Q: The target is a DUF3253 domain-containing protein from Chloroflexota: MPKPRKIRISDEAVFETILQLCAASWPDETVRPEDIAMTLYEPEWQALTKRIRLAVKQLAEAGHVQILRKGKPVSPDDFKGVYRVQLSDSFWHDTSDELITPAE

The starting antibody Fv, with heavy (HC) and light (LC) chains each numbered sequentially, is: VH: QITLKESGPTLVKPTQTLTLTCTFSGFSLSTGGVVVSWIRQPPGKALEWLASISWYGIAIYNPSLKSRLTVTKDTSKNQVVLTMTNMDPVDTATYYCARMVLGYFLYWGQGTLVTVSS VL: DIQMTQSPSSLSTSVGDRVTITCRASQDISNDLAWYQQKPGKAPKLLIYDATNLQSGVASRFSGSGSGTDFTFTISSLQPEDVATYFCQQAARALPTFGQGTKLEIK

In silico complex, binder last:
Amino acid sequence: MPKPRKIRISDEAVFETILQLCAASWPDETVRPEDIAMTLYEPEWQALTKRIRLAVKQLAEAGHVQILRKGKPVSPDDFKGVYRVQLSDSFWHDTSDELITPAE
Amino acid sequence: QITLKESGPTLVKPTQTLTLTCTFSGFSLSTGGVVVSWIRQPPGKALEWLASISWYGIAIYNPSLKSRLTVTKDTSKNQVVLTMTNMDPVDTATYYCARMVLGYFLYWGQGTLVTVSS
Amino acid sequence: DIQMTQSPSSLSTSVGDRVTITCRASQDISNDLAWYQQKPGKAPKLLIYDATNLQSGVASRFSGSGSGTDFTFTISSLQPEDVATYFCQQAARALPTFGQGTKLEIK
Repeated sequence: MPKPRKIRISDEAVFETILQLCAASWPDETVRPEDIAMTLYEPEWQALTKRIRLAVKQLAEAGHVQILRKGKPVSPDDFKGVYRVQLSDSFWHDTSDELITPAE
Repeated sequence: QITLKESGPTLVKPTQTLTLTCTFSGFSLSTGGVVVSWIRQPPGKALEWLASISWYGIAIYNPSLKSRLTVTKDTSKNQVVLTMTNMDPVDTATYYCARMVLGYFLYWGQGTLVTVSS
Repeated sequence: DIQMTQSPSSLSTSVGDRVTITCRASQDISNDLAWYQQKPGKAPKLLIYDATNLQSGVASRFSGSGSGTDFTFTISSLQPEDVATYFCQQAARALPTFGQGTKLEIK
């Protein structure tokens, strides 16, 4: 049976937390998945590791963040082991195509 | 039609806090992909990007000014508010709000000159 | 940070002349470059995006070329209404940066 939802971490909260931490640390530092997890739910943060990895992958595919291993950008399709997250250099490039509209 | 307009004080004393409001129409900040930015231009000098705020409500700041800047939104009023602390005469500039599209600034307000002097 | 260096800083030429302005990026920015026109007392107007693409409603005498680090903006035949300052801007990084501008005047 589905449990009533009263206090749960939504997917939106995970995405927002990743983006907030990356924006706050930009450009000087990168964000660990552990830091994201502890910000979202300190008591049981280890349970969020897989969910955060999926959210990081999705944000990287959308061009909002980049995934770093040993300080180097890696593909969101194949990253394993220790990684860090940083605001993407292309953060602004995945927005609307309004540049093609006629001038007013 | 997309428009933006800056409003706020035109004269500020050193050490005071500047608050500017960008009021826009023809789009909503709640629409996915929408970004509103603040950019300034000291008289006779280059444009300098200050900050952007996305439809997520995530603000990203120029690292050289980050400790002095706060950008917030009020989506129901179509407004974005810039706060800049500890103003100095070197901060005298025309301040623009603009809509950023794919990293470029397509729609601009008319700008407001803010003079910082005793 | 990516520094954008324009050349020349100012230019005075005659109506009908070909105008060329250059912009150099301190790092490879691919084609992520825009050109803006700014008339006195006015906000900048986007003319060229992605180095070569003419924004809708912009006169065809304006053009852009280049990629990587070296970019050129051209006015094929200068008109009186083209008196303005012209800026480049890179969009290759999350920190947008602008060239210092080229002031264009008519002799």

A: All structures and binding effects here are model predictions, and experiments might show otherwise.

Q: What comes of leucine in place of HC Val36 and alanine in place of HC Leu106?

A: HC Val36 has no stable target contact, while HC Leu106 rests against target Leu99. The pair is predicted to be tolerated, with no real change, so the starting design remains the current lead. HC Ala106 meets target Ile100 instead, perhaps compensating, while HC Leu102 loses target Ser96.

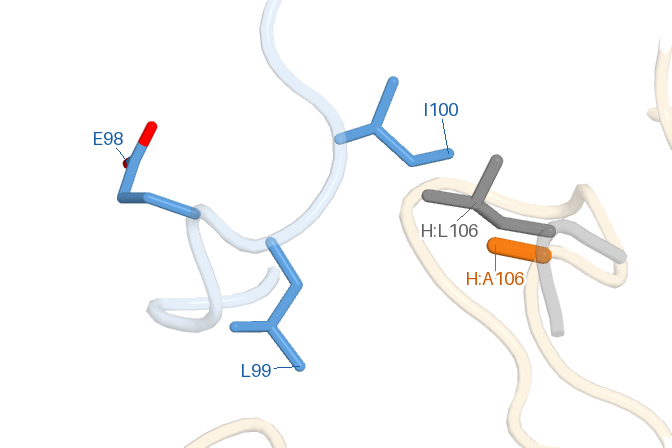
Alanine (orange) in place of HC Leu106 (gray), with target Glu98, Leu99 and Ile100 (blue). In every panel, a dashed line is a polar contact in that particular model; the text goes by what most predictions agree on, which may be fewer bonds.

Q: How about tyrosine in place of HC Gly33, leucine in place of LC Ala92 and phenylalanine in place of LC Leu95?

A: The glycine grazes target Thr95, the alanine grazes target Asp89 and His93, and the leucine contacts target Trp26. Together the mutations are predicted to be damaging. No reliable pose emerges; all three add bulk, so crowding is possible.

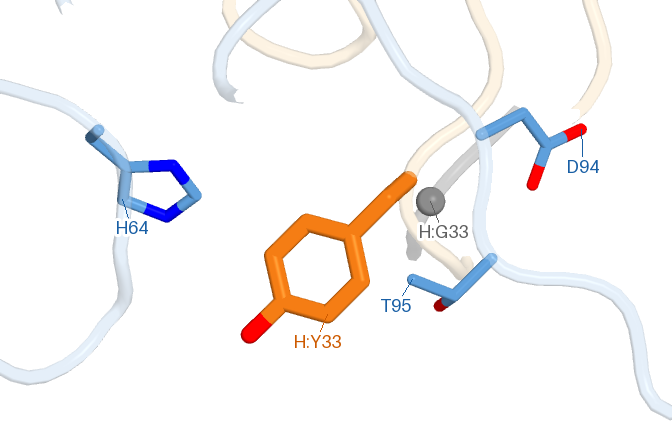
Tyrosine in place of HC Gly33, with target His64, Asp94 and Thr95.

Q: And glutamine in place of HC Ile58?

A: The isoleucine lies against Leu19 and Gln20 on a target helix. This mutation is predicted to be damaging. The binding geometry becomes uncertain, but the patch probably prefers a nonpolar partner to an amide.

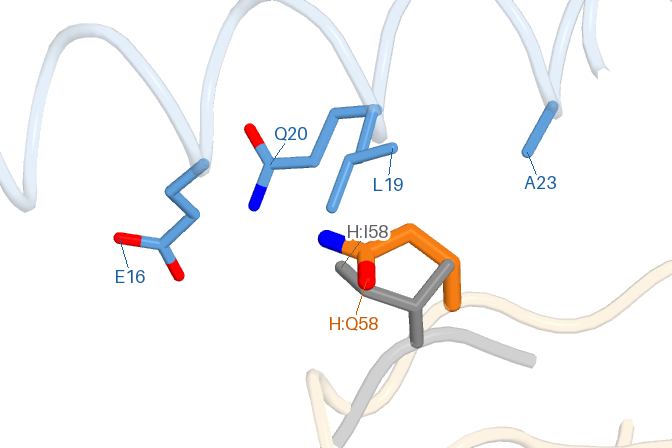
Glutamine in place of HC Ile58, with target Leu19, Gln20 and Ala23.

Q: What about arginine in place of HC Ile58, with isoleucine in place of HC Leu102?

A: HC Ile58 covers that same helix, and HC Leu102 touches target His93 and Ser96. The prediction is that the pair is damaging. Without a dependable pose, either could be responsible, though losing HC Ile58 again fits a nonpolar preference.

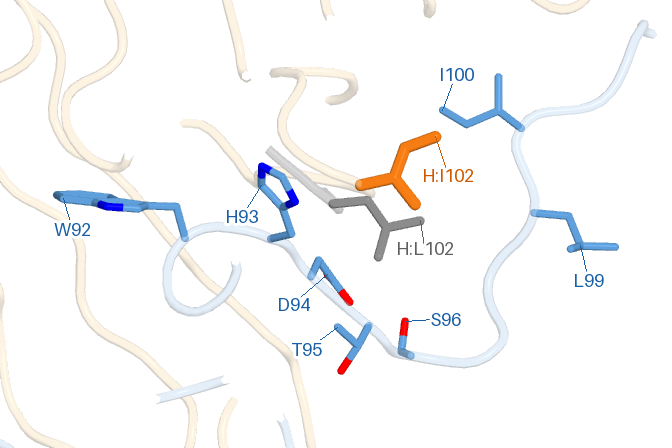
Isoleucine in place of HC Leu102, with target His93 and Ser96.

Q: What happens with glutamate in place of HC Met100 and isoleucine in place of HC Val101?

A: The original residues contact target Trp92 and Leu99, respectively. This combination is predicted to be damaging. The model cannot place the antibody with confidence; burying a charge beside target Trp92 is one plausible cost.

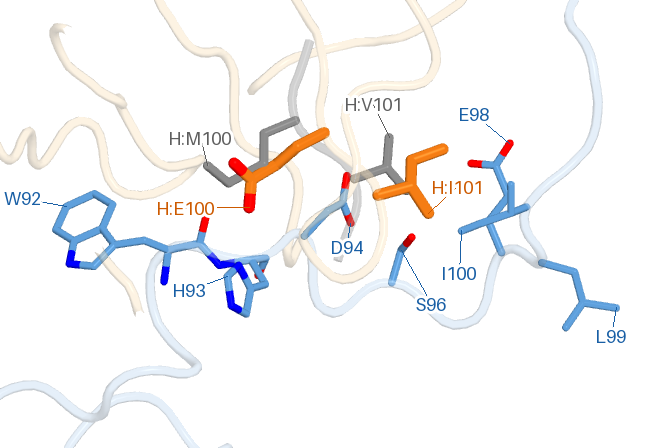
Glutamate and isoleucine in place of HC Met100 and Val101, with target Trp92 and Leu99.

Q: And glutamate in place of HC Ile60, plus histidine in place of HC Tyr107?

A: HC Ile60 nestles among target Trp26, Leu87, Phe91 and Trp92, whereas HC Tyr107 has no lasting contact. A damaging effect is predicted. The pose is unreliable, but a carboxylate would probably suit that hydrophobic cluster poorly.

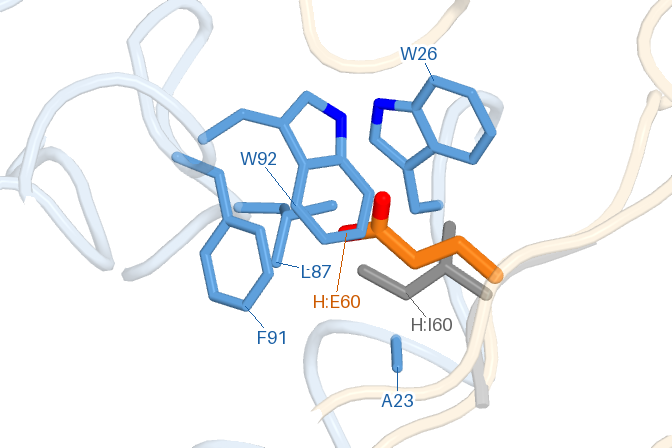
Glutamate in place of HC Ile60, overlaid on the earlier pose, with target Trp26, Leu87, Phe91 and Trp92.

Q: What does tryptophan in place of HC Tyr107 do?

A: The tyrosine has no regular target partner. Its mutation is predicted to be tolerated, essentially neutral, and is not kept. Tryptophan finds no partner either, which may explain the indifference, although LC Asp32 loses target His93.

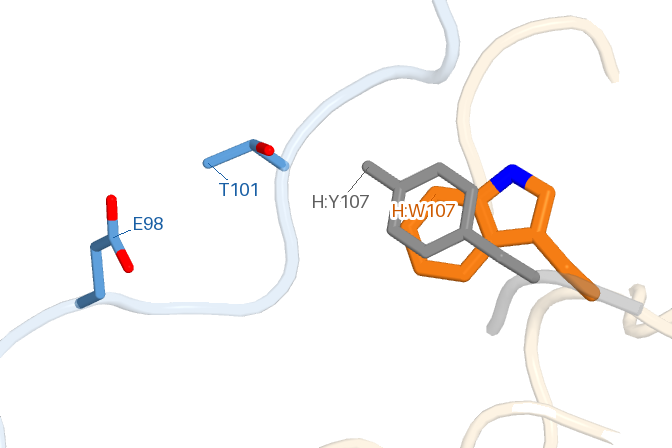
Tryptophan in place of HC Tyr107, with target Glu98 and Thr101.

Q: How does lysine in place of HC Leu102 fare?

A: The leucine sits against target His93 and Ser96. Lysine is predicted to be advantageous, and this design becomes the current lead. It only brushes target Trp92, His93 and Thr95, while HC Leu106 loses target Leu99 and LC Asp32 loses target His93. These contacts do not explain the gain, though a positive charge may suit the target's acidic Asp94 and Asp97.

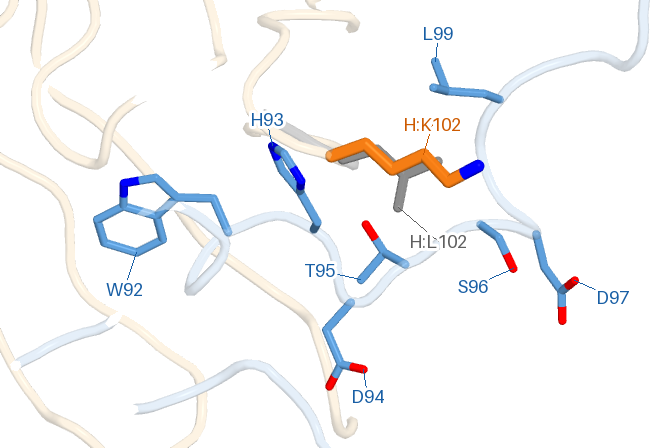
Lysine in place of HC Leu102, with target Trp92 through Asp97.

Q: What about lysine in place of HC Tyr56 and leucine in place of HC Gly103?

A: The tyrosine leans on target Leu19, and the glycine scarcely reaches target Trp92. The pair is predicted to be strongly advantageous, and both join the current lead. HC Leu103 presses against target Trp92 and His93, while HC Lys56 only skims Leu19. HC Trp49 gains target Trp26, and HC Ile58 gains target Phe91. LC Ala94 shifts its backbone hydrogen bond from target Trp92 to Asp89, LC Ala91 loses its bond to target His93, and HC Ile60 loses target Leu87. Filling the space beside target Trp92 plausibly helps, but neither mutation is tested alone.

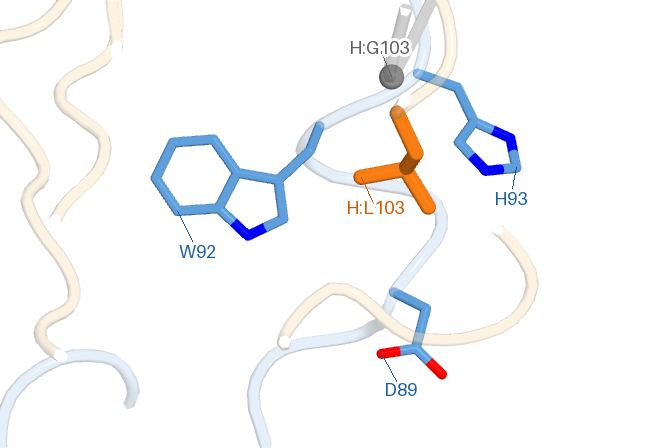
Leucine in place of HC Gly103, with target Asp89, Trp92 and His93.

Q: What follows from asparagine in place of HC Gly33, tyrosine in place of HC Lys56 and isoleucine in place of HC Val101?

A: The glycine and lysine lightly touch target Thr95 and Leu19, respectively, and the valine now contacts target Ile100. The set is predicted to be tolerated without benefit, so the current lead stands. HC Asn33 grazes target His64 and His93 through Thr95, HC Tyr56 regains target Leu19, and HC Ile101 adds target Glu98, which also hydrogen-bonds to HC Tyr107. Extra contacts evidently need not improve predicted binding.

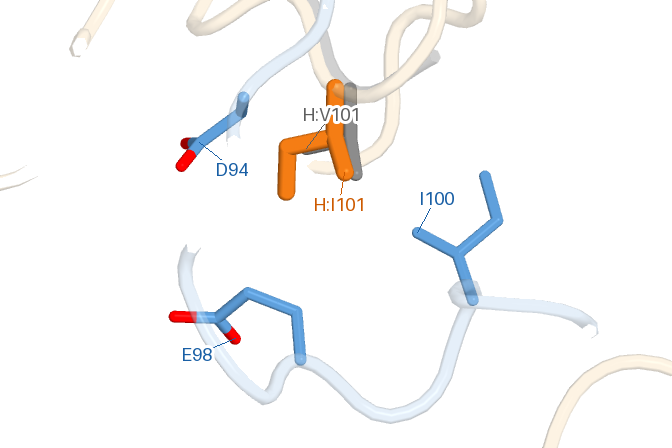
Isoleucine in place of HC Val101, with target Asp94, Glu98 and Ile100.

Q: And valine in place of HC Ile60, arginine in place of LC Ser56 and methionine in place of LC Arg93?

A: HC Ile60 contacts target Ala23, Trp26 and Trp92, LC Ser56 skims target Pro102, and LC Arg93 forms a salt bridge with target Asp89. These mutations are predicted to be damaging. Valine keeps the same partners, LC Arg56 reaches target Ile100, and the HC gains contacts with target Glu98 and Leu99. Uncharged methionine cannot keep the salt bridge, a likely but unisolated cause.

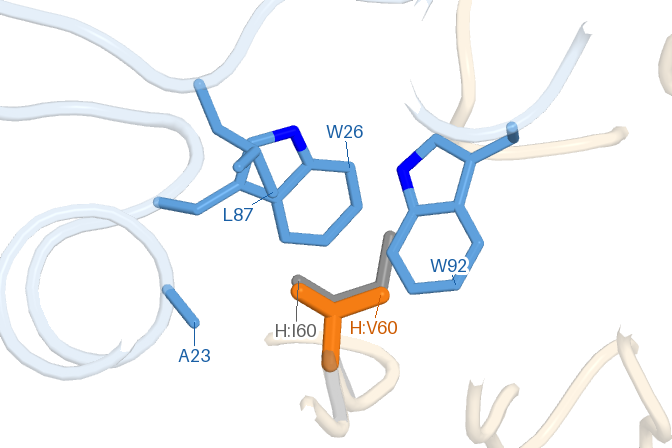
Valine in place of HC Ile60, with target Ala23, Trp26 and Trp92.

Q: How about threonine in place of both HC Met100 and LC Ala94?

A: Both touch target Trp92, and the alanine also has its backbone bond to target Asp89. The double mutation is predicted to be damaging. LC Thr94 hydrogen-bonds to the target backbone at Ser88 and Asp89, but HC Thr100 loses target Trp92, and other HC contacts with target Trp26 and Phe91 disappear. Lost aromatic packing may outweigh the added bonds.

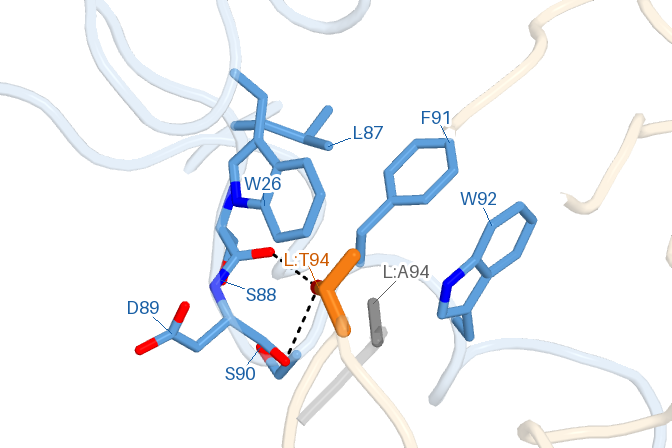
Threonine in place of LC Ala94, with target Trp26, Ser88, Asp89 and Trp92.

Q: What of isoleucine in place of HC Lys56, isoleucine in place of LC Leu54 and tyrosine in place of LC Ser56?

A: The lysine brushes target Leu19, the leucine has no consistent contact, and the serine brushes target Pro102. Collectively, the mutations are predicted to be damaging. HC Ile56 engages target Leu19 and Phe91, LC Tyr56 meets target Pro102, and LC Ile54 stays unengaged. LC Tyr49 moves from target Ile100 to Leu99. The contacts offer no clear explanation.

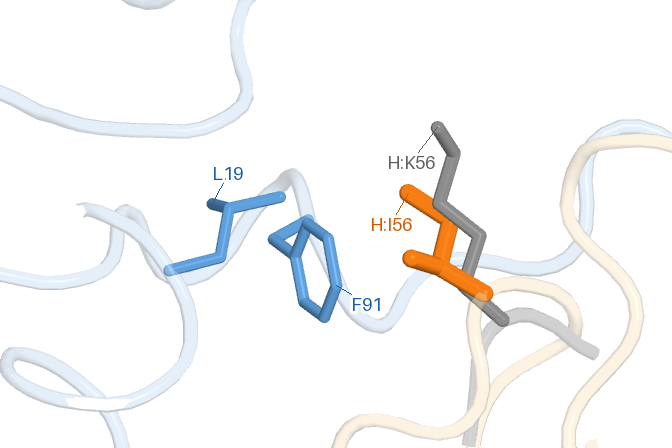
Isoleucine in place of HC Lys56, with target Leu19 and Phe91.

Q: And isoleucine in place of LC Leu95?

A: The leucine rests on target Trp26. Even this conservative mutation is predicted to be damaging. The contact persists, so the cause is unclear; branching nearer the backbone may fit less comfortably.

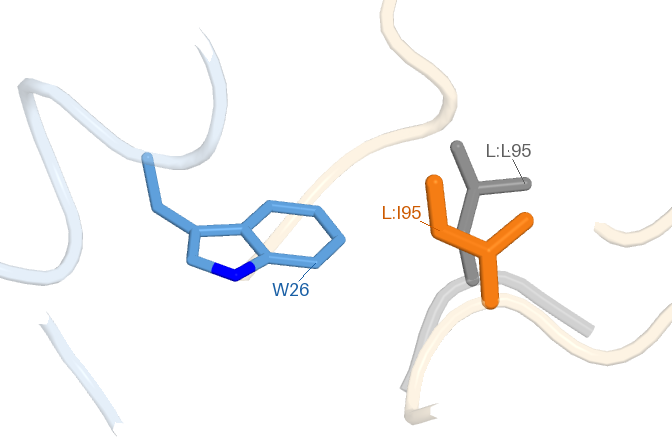
Isoleucine in place of LC Leu95, with target Trp26.

Q: What happens with asparagine in place of HC Gly33, isoleucine in place of HC Val101 and alanine in place of LC Pro96?

A: The glycine grazes target Thr95, the valine contacts target Ile100, and the proline has no steady partner. The trio is predicted to be advantageous and enters the current lead. HC Asn33 skims target Asp94 through Ser96, HC Ile101 settles on target Leu99, and HC Trp55 gains target Asp94. LC Ala96 has no stable contact but might relax its loop. The same HC mutations were neutral alongside HC Tyr56 and LC Pro96, so context seems to matter.

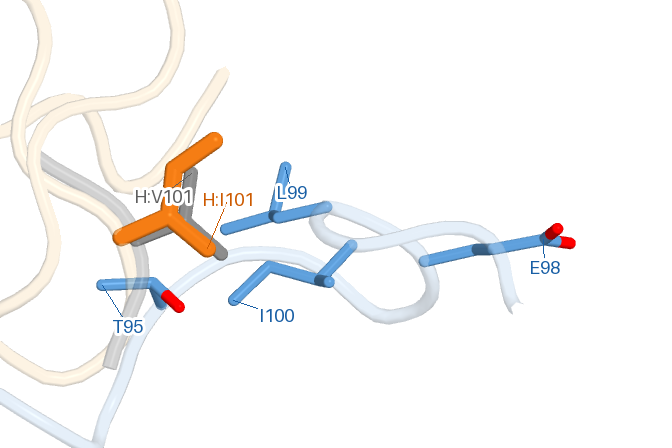
Isoleucine in place of HC Val101, with target Glu98, Leu99 and Ile100.

Q: How about tyrosine in place of HC Asn33, leucine in place of HC Ile60 and tryptophan in place of LC Tyr49?

A: In order, the original residues brush target Asp94 through Ser96, contact target Ala23, Trp26 and Trp92, and lie against target Ile100. This set is predicted to be severely damaging. HC Tyr33 meets target Asp94 as HC Trp55 loses it, HC Leu60 adds target Leu87, and LC Trp49 keeps target Ile100. That hardly explains so large a drop, though poorer shape matching is possible.

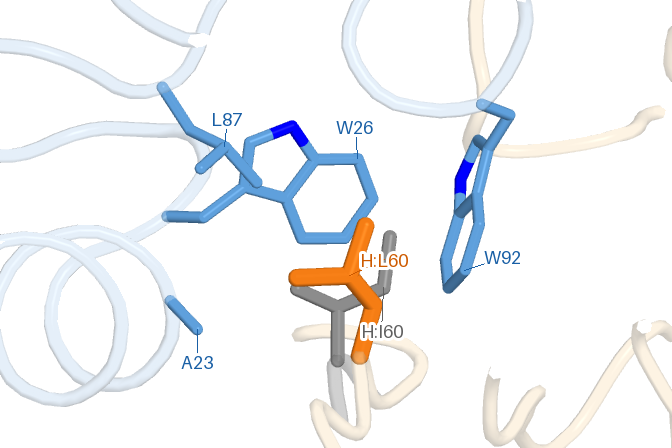
Leucine in place of HC Ile60, with target Ala23, Trp26, Leu87 and Trp92.

Q: And alanine in place of LC Gln55?

A: The glutamine has only glancing contact with target Ile100, Thr101 and Ala103. Alanine is predicted to be tolerated, making little difference, and is not retained. Those contacts fade and HC Ile101 loses target Leu99, suggesting that this edge is forgiving.

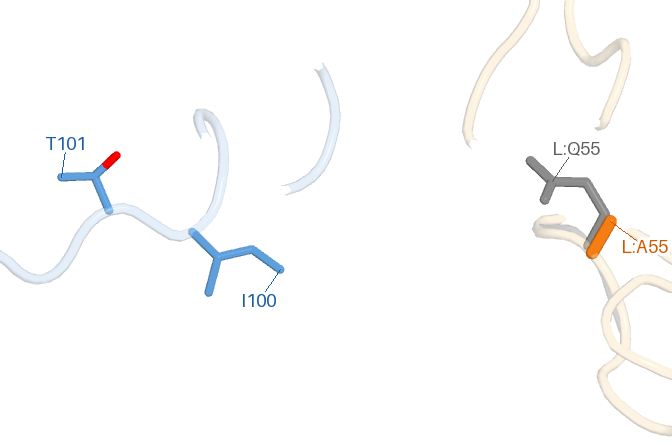
Alanine in place of LC Gln55, with target Ile100 and Thr101.

Q: Which design is best overall?

A: The current lead, carrying HC Asn33, Lys56, Ile101, Lys102 and Leu103 plus LC Ala96, is predicted to be far better than the start and has a confidently modelled interface: VH: QITLKESGPTLVKPTQTLTLTCTFSGFSLSTGNVVVSWIRQPPGKALEWLASISWKGIAIYNPSLKSRLTVTKDTSKNQVVLTMTNMDPVDTATYYCARMIKLYFLYWGQGTLVTVSS VL: DIQMTQSPSSLSTSVGDRVTITCRASQDISNDLAWYQQKPGKAPKLLIYDATNLQSGVASRFSGSGSGTDFTFTISSLQPEDVATYFCQQAARALATFGQGTKLEIK

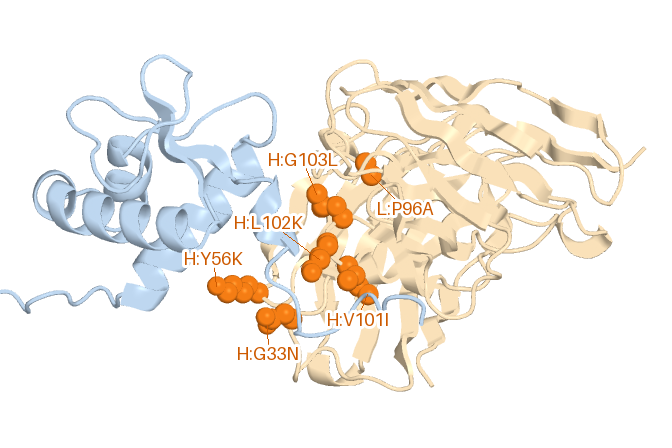
The whole complex, with the target pale blue, the antibody pale orange and mutated side chains as orange spheres.

Q: What does this target want from a binder?

A: The predictions favor closely fitted nonpolar side chains around target Trp92 and Trp26, supplied by HC Ile60, HC Met100, HC Leu103 and LC Leu95, with HC Ile58 against target Leu19 and Phe91. Around that core, they favor LC Arg93 paired with target Asp89 and lysine over leucine at HC 102, while HC Lys66 hydrogen-bonds to the target backbone at Ala24 and Trp26.

They disfavor polar or charged residues at HC 58, 60 and 100, and loss of the salt bridge, although only the HC 58 effect is isolated. Shape appears to matter too: isoleucine at LC 95 fares worse, as does every design that replaces HC Ile60. Extra contacts with the target's tail, from Glu98 onward, bring no dependable predicted gain.